Fitting a nanobody to a LytTR-type domain from Hymenobacter

The chemical problem at this site on an HTH LytTR-type domain-containing protein from Hymenobacter was its mixed surface. Greasy side chains lay among charged ones across a helix, strands and loops, and a binder had to displace water without leaving polar groups stranded.

Target sequence: MRLAEVWLFEISGSYTQIYFDQHRPLIPRTLQHLEQRLDGRVFFRANRQQIINLNWVESIEPWFSNTLKIRLRGGPEVEVSRQQSGRFRELLSL

Starting nanobody (VHH): EVQLVESGGGLVQAGGSLRLSCVASGITFNLELAAWYRQPPGNERDWVATIFRDVPSSADSVKGRFTVSRDNAKNTLYLQMNSLEPEDTATYYCWDLVNDIWGQGTLVTVSS

Structure prediction before any mutation:
Amino acid sequence: MRLAEVWLFEISGSYTQIYFDQHRPLIPRTLQHLEQRLDGRVFFRANRQQIINLNWVESIEPWFSNTLKIRLRGGPEVEVSRQQSGRFRELLSL
Amino acid sequence: EVQLVESGGGLVQAGGSLRLSCVASGITFNLELAAWYRQPPGNERDWVATIFRDVPSSADSVKGRFTVSRDNAKNTLYLQMNSLEPEDTATYYCWDLVNDIWGQGTLVTVSS
Repeated sequence: MRLAEVWLFEISGSYTQIYFDQHRPLIPRTLQHLEQRLDGRVFFRANRQQIINLNWVESIEPWFSNTLKIRLRGGPEVEVSRQQSGRFRELLSL
Repeated sequence: EVQLVESGGGLVQAGGSLRLSCVASGITFNLELAAWYRQPPGNERDWVATIFRDVPSSADSVKGRFTVSRDNAKNTLYLQMNSLEPEDTATYYCWDLVNDIWGQGTLVTVSS
């Protein structure tokens, strides 16, 4: 499994589910742990439950209450929380 | 101060095409995340298209007909609008989501 092929990490009970191709393996690592180790310019913590790969973004639109709605290639829609939307905009600033 | 100015709107017959431009000024403009919205008469603003790092996306209602692009050297965002329908009549706005700045809008009227 190559990190470039991963488009989503998502909490699933006590585990984190990894999304790449049609595969959905579980790992015993928290999103906080992954966030500290992954390249933050590529992998972005969208909310408490999800880390997304920014290279797999299909669309972004503003959403309710200063949030963002992101659709990933592969299907899922992910809401960027209010707090994380501010951090996303900072990431994109010069 | 960053300013966004839309242009290219006007009156066009159904089936026609227009290209809208949005020019940024005030600083070196690199549109990492920018969007087009439209506001039909008497209605709320609707999302039309977004570009994120050269990855374009669009609303289902305009998919295949409208294409967003940008030219960073000219600090310009474009919206190519093909196969226009009367339902596309609206004021079109560009939005710099990074700086949260909107343009003043350009009116597009599509006649049957």

All structures and binding effects here were computed rather than measured, so they may be mistaken. Numbering is sequential along each chain, not by an antibody scheme.

In the starting model, binder T50, F52 and S57 in CDR2 lay along the target stretch from L54 to I60. Binder E32 and L33 in CDR1, F52, and L97 and V98 in CDR3 met the target helix bearing F88, R89 and L92. Each step was built on the current lead and compared with it.

Step 1 combined F52->H, S57->Q and L97->M, and came out far behind in the prediction. Binder F52 had rested against target L54, V57, I60, F88 and L92, a greasy patch that may suit polar histidine poorly. The variant could not be placed reliably, however, and no single swap could be blamed.

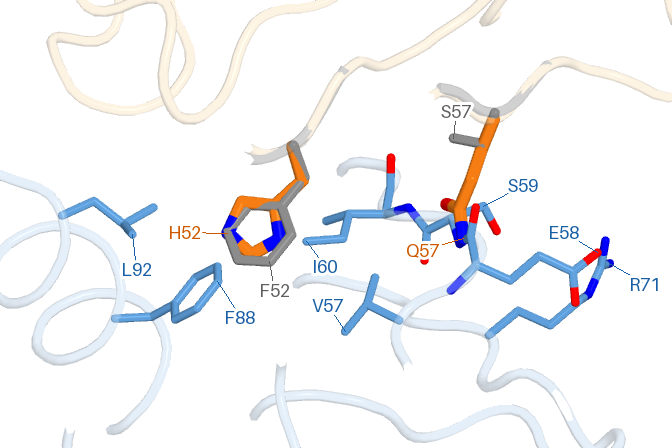
F52->H and S57->Q laid onto the earlier pose near target V57, S59, I60, F88 and L92, with old side chains gray, new ones orange and target residues blue. Only one of the repeated predictions is pictured each time, with dashes for its possible hydrogen bonds; the discussion ignores those that don't recur across predictions.

Step 2, E32->D with L97->F, came out far ahead in the prediction and became the current lead. Binder L97 had offered a backbone hydrogen bond to target R89. F97 kept it and also settled against target L68, F88, R89 and L92, while binder 32 touched L92 either way. Better filling of a hydrophobic patch was the likely reason, though the swaps were not separated.

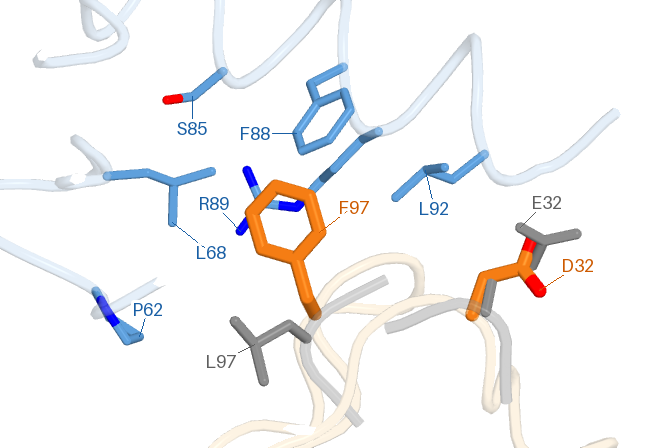
L97->F and E32->D with target L68, F88, R89 and L92.

In step 3, S57->H and D100->Q were predicted to be very harmful. Binder 57 traded its hydrogen bond to the backbone of target I60 for bonds to that of V57 and E58. Neutral binder Q100 still touched target R89 but lost the salt bridge. Contacts gained elsewhere apparently did not compensate.

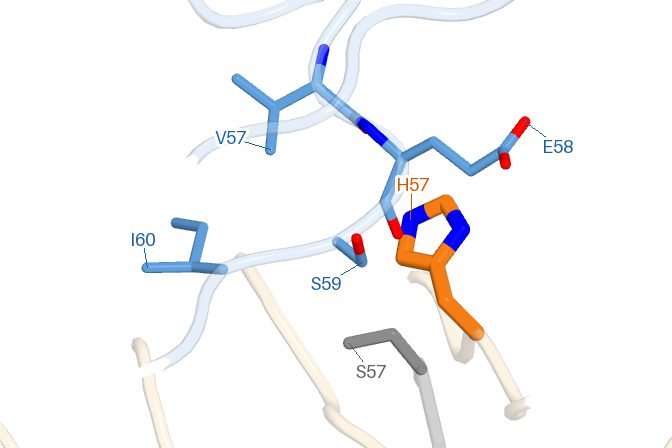
S57->H beside target V57, E58, S59 and I60.

Step 4 brought V55->H, F97->Y and V98->W, and fell far behind in the prediction, with no trustworthy pose. Binder V55 had leaned on target E58, and binder V98 on target L92 and S93. Rings replacing these compact valines may have crowded the interface.

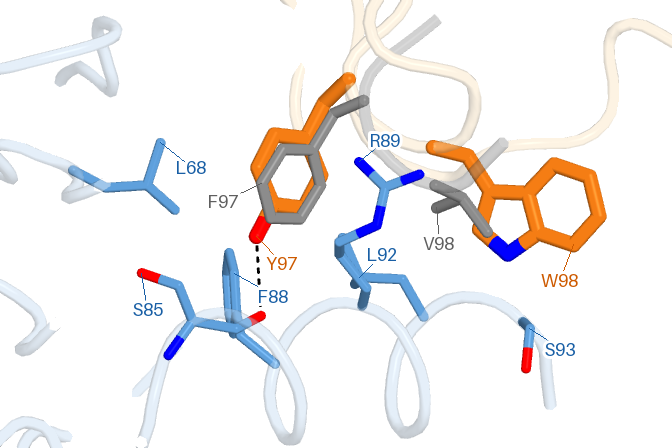
F97->Y and V98->W near target L68, F88, R89, L92 and S93.

Step 5 paired S58->Y with F97->Y and was predicted to be helpful, so both joined the current lead. Binder Y97 kept the phenylalanine's contacts, suggesting that tyrosine alone had not sunk step 4. Binder 58 had no lasting target contact before or after, and binder L33 and F52 lost some packing on the helix. The contacts did not explain the gain.

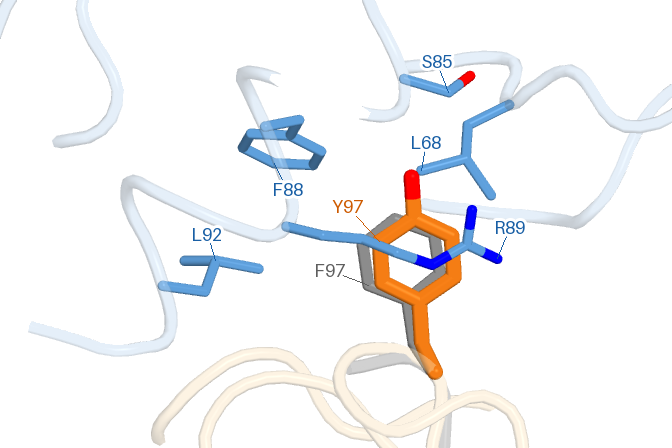
F97->Y among target L68, S85, F88, R89 and L92.

N30->Q, F52->Y and V98->W made up step 6, which the prediction put far behind, without a dependable pose. Binder N30 had hydrogen-bonded to the backbone of target L92, and binder F52 had sat against target L54, V57 and I60. A longer amide, a buried hydroxyl or the bulk of tryptophan against the helix could each have spoiled the fit.

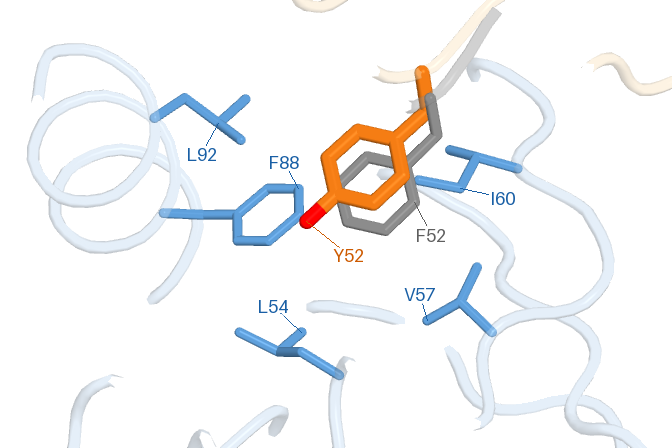
F52->Y with target L54, V57, I60, F88 and L92.

Step 7 tried S57->R and Y97->W, a pair predicted to be severely harmful. Small binder S57 had nestled against target S59 while bonding to the I60 backbone, and binder Y97 already covered its hydrophobic patch. Either replacement may have been too large, but the model gave no firm placement to check.

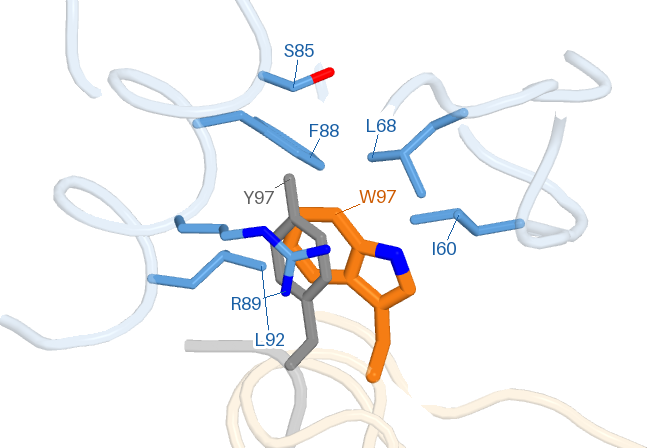
Y97->W near target I60, L68, F88, R89 and L92.

With S57->W and Y97->F, step 8 also landed far behind in the prediction and lacked a credible pose. Phenylalanine had fitted at binder 97 before, so suspicion fell on the bulky tryptophan where serine had closely approached the target strand.

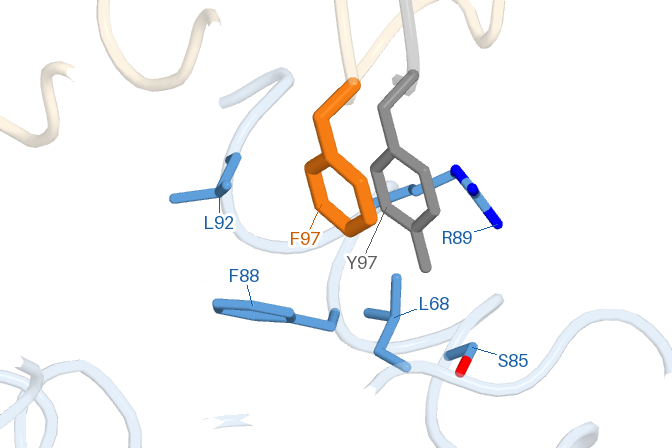
Y97->F beside target L68, F88, R89 and L92.

Step 9, comprising D32->E, Y97->F and D100->N, was predicted to be harmless but no improvement, and the current lead stayed. Each position kept its partners, and binder L33 and F52 regained packing on the helix. In this lead, binder D100 touched target R89 without a salt bridge, which may be why its charge seemed dispensable.

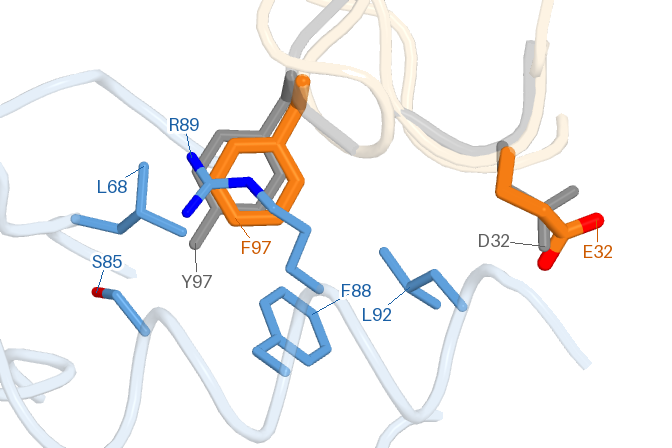
Y97->F and D32->E with target L68, F88, R89 and L92.

In step 10, P56->L and Y97->F came out behind in the prediction. Binder 56 only grazed target E58 in either form, and the ring at 97 kept its contacts. However, binder N30 lost its bond to target L92, and binder F52 left target L54 while gaining F88 and L92. Removing the rigid proline may have shifted CDR2.

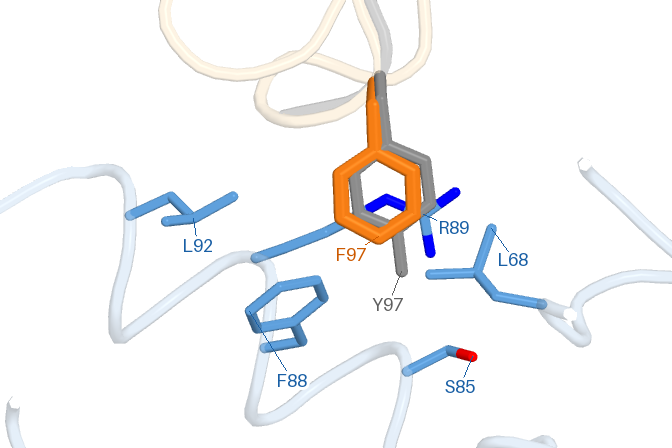
Y97->F among target L68, S85, F88, R89 and L92.

Step 11 introduced S57->N and V98->Q, and the predicted harm was large. Binder V98 had lain against target L92 and S93, and polar glutamine is a poorer partner for leucine. Asparagine may also have disturbed the bond to target I60, though the new pose was too uncertain to tell.

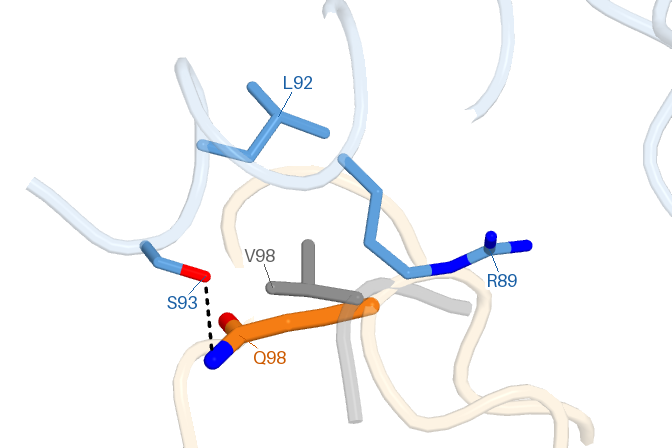
V98->Q beside target R89, L92 and S93.

V55->I and Y97->D left step 12 far behind in the prediction, with no reliable placement. Isoleucine was a modest enlargement beside target E58. Aspartate seemed the likelier culprit, since it replaced the ring against target L68, F88 and L92 with a charge that is costly to bury.

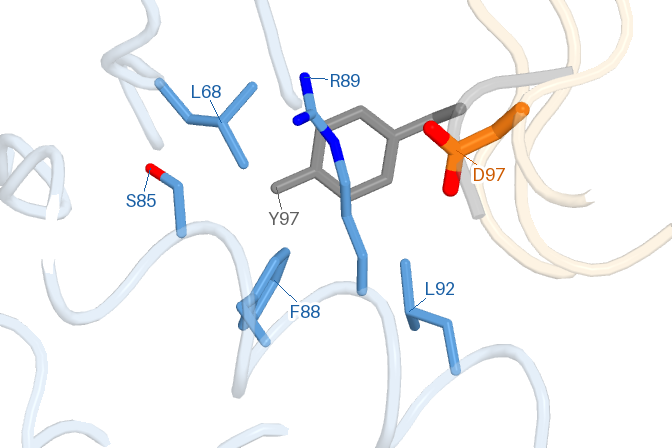
Y97->D near target L68, F88, R89 and L92.

Step 13 combined F29->S, D32->E and D100->E, came out ahead in the prediction and became the current lead. Binder E100 formed a salt bridge with target R89, plausibly because glutamate reaches farther than aspartate. Binder E32 stayed on target L92, binder F52 regained it, and position 29 had no persistent contact either way. The bridge was an attractive explanation, but no variant isolated it.

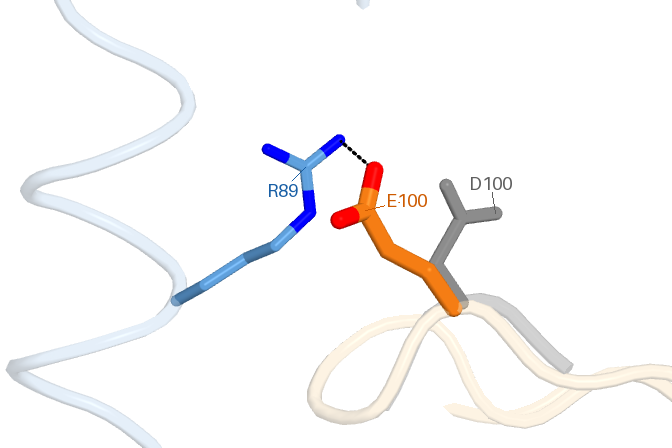
D100->E with target R89.

For step 14, R53->F and Y97->E were predicted to be very harmful. Binder E97 kept the backbone bond and even gained a salt bridge to target R89, but gave up all the ring's packing. Binder 53 went from brushing several target residues to resting on L92. The new charge pair apparently could not replace hydrophobic burial, although F53 may have shared the blame.

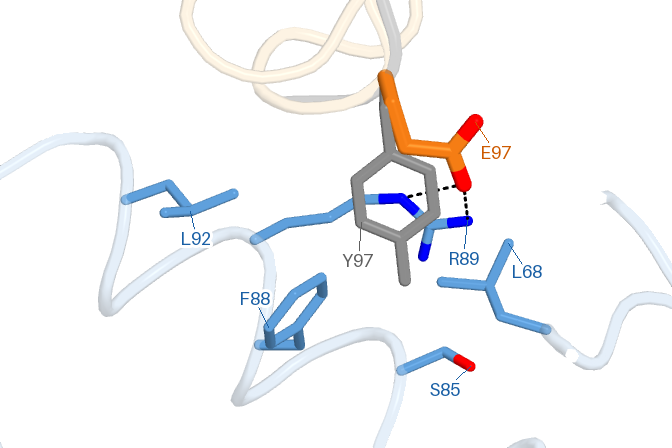
Y97->E among target L68, F88, R89 and L92.

Step 15, F52->L with E100->Y, finished behind in the prediction. The smaller binder L52 no longer reached target L54, and binder Y100 touched target R89 without a salt bridge. Hydrogen bonds from binder T50 to target I60 and from binder Y97 to target R89 also vanished, suggesting a wider loosening.

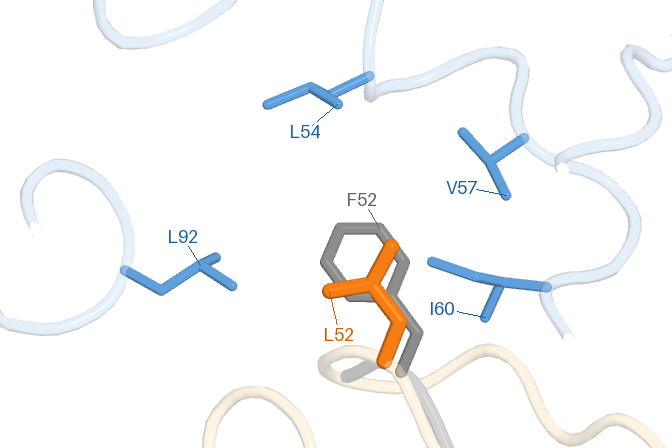
F52->L beside target L54, V57, I60 and L92.

In step 16, E32->L and S57->M came out far behind in the prediction. Binder L32 still met target L92, while binder M57 lay against target E58 and S59 without the hydrogen bond to I60. Greasy contact seemed a poor substitute for that bond, though neither swap was tested alone.

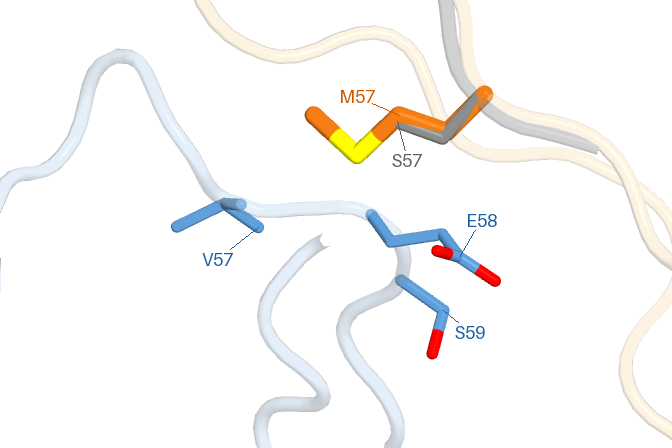
S57->M with target V57, E58 and S59, the old binder laid onto the new pose.

The best design came from step 13 and stood far ahead of the start in the prediction, with a confidently modelled interface. It carried F29->S, S58->Y, L97->Y and D100->E, position 32 having returned to glutamate.

Final sequence: EVQLVESGGGLVQAGGSLRLSCVASGITSNLELAAWYRQPPGNERDWVATIFRDVPSYADSVKGRFTVSRDNAKNTLYLQMNSLEPEDTATYYCWDYVNEIWGQGTLVTVSS

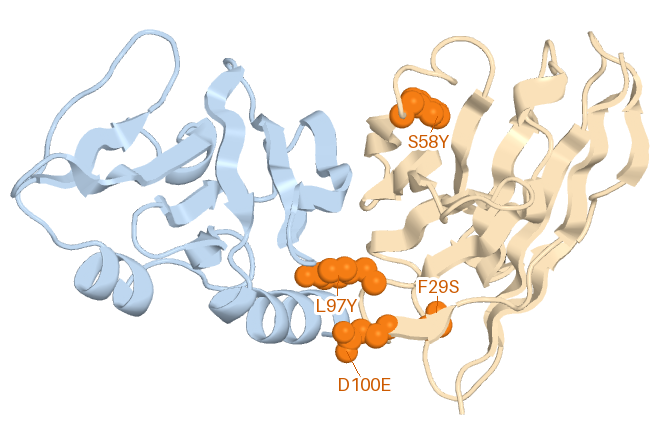
The whole final complex, with the target pale blue, the binder pale orange and side chains that differ from the start as orange spheres.

On the helix side, the predictions favored tyrosine or phenylalanine at binder 97, covering target L68, F88, R89 and L92 while its backbone bonded to R89. Around it they favored compact valine at binder 98, glutamate at 100 to pair with target R89, and either acid at binder 32. Designs with an acid or tryptophan at 97, or tryptophan or glutamine at 98, fell far behind.

On the strand side, they favored phenylalanine at binder 52 against target L54, V57 and I60, and serine at binder 57, which joined binder T50 in bonding to the target I60 backbone. Every design that enlarged binder 57 fell far behind. Binder L33, W47 and T50 also carried contacts but were never varied. Because swaps always came in groups, these preferences were inferences, but together they favored well-sized rings on the greasy patches, small hydroxyl side chains along the strand, and charge pairing only where it cost no packing.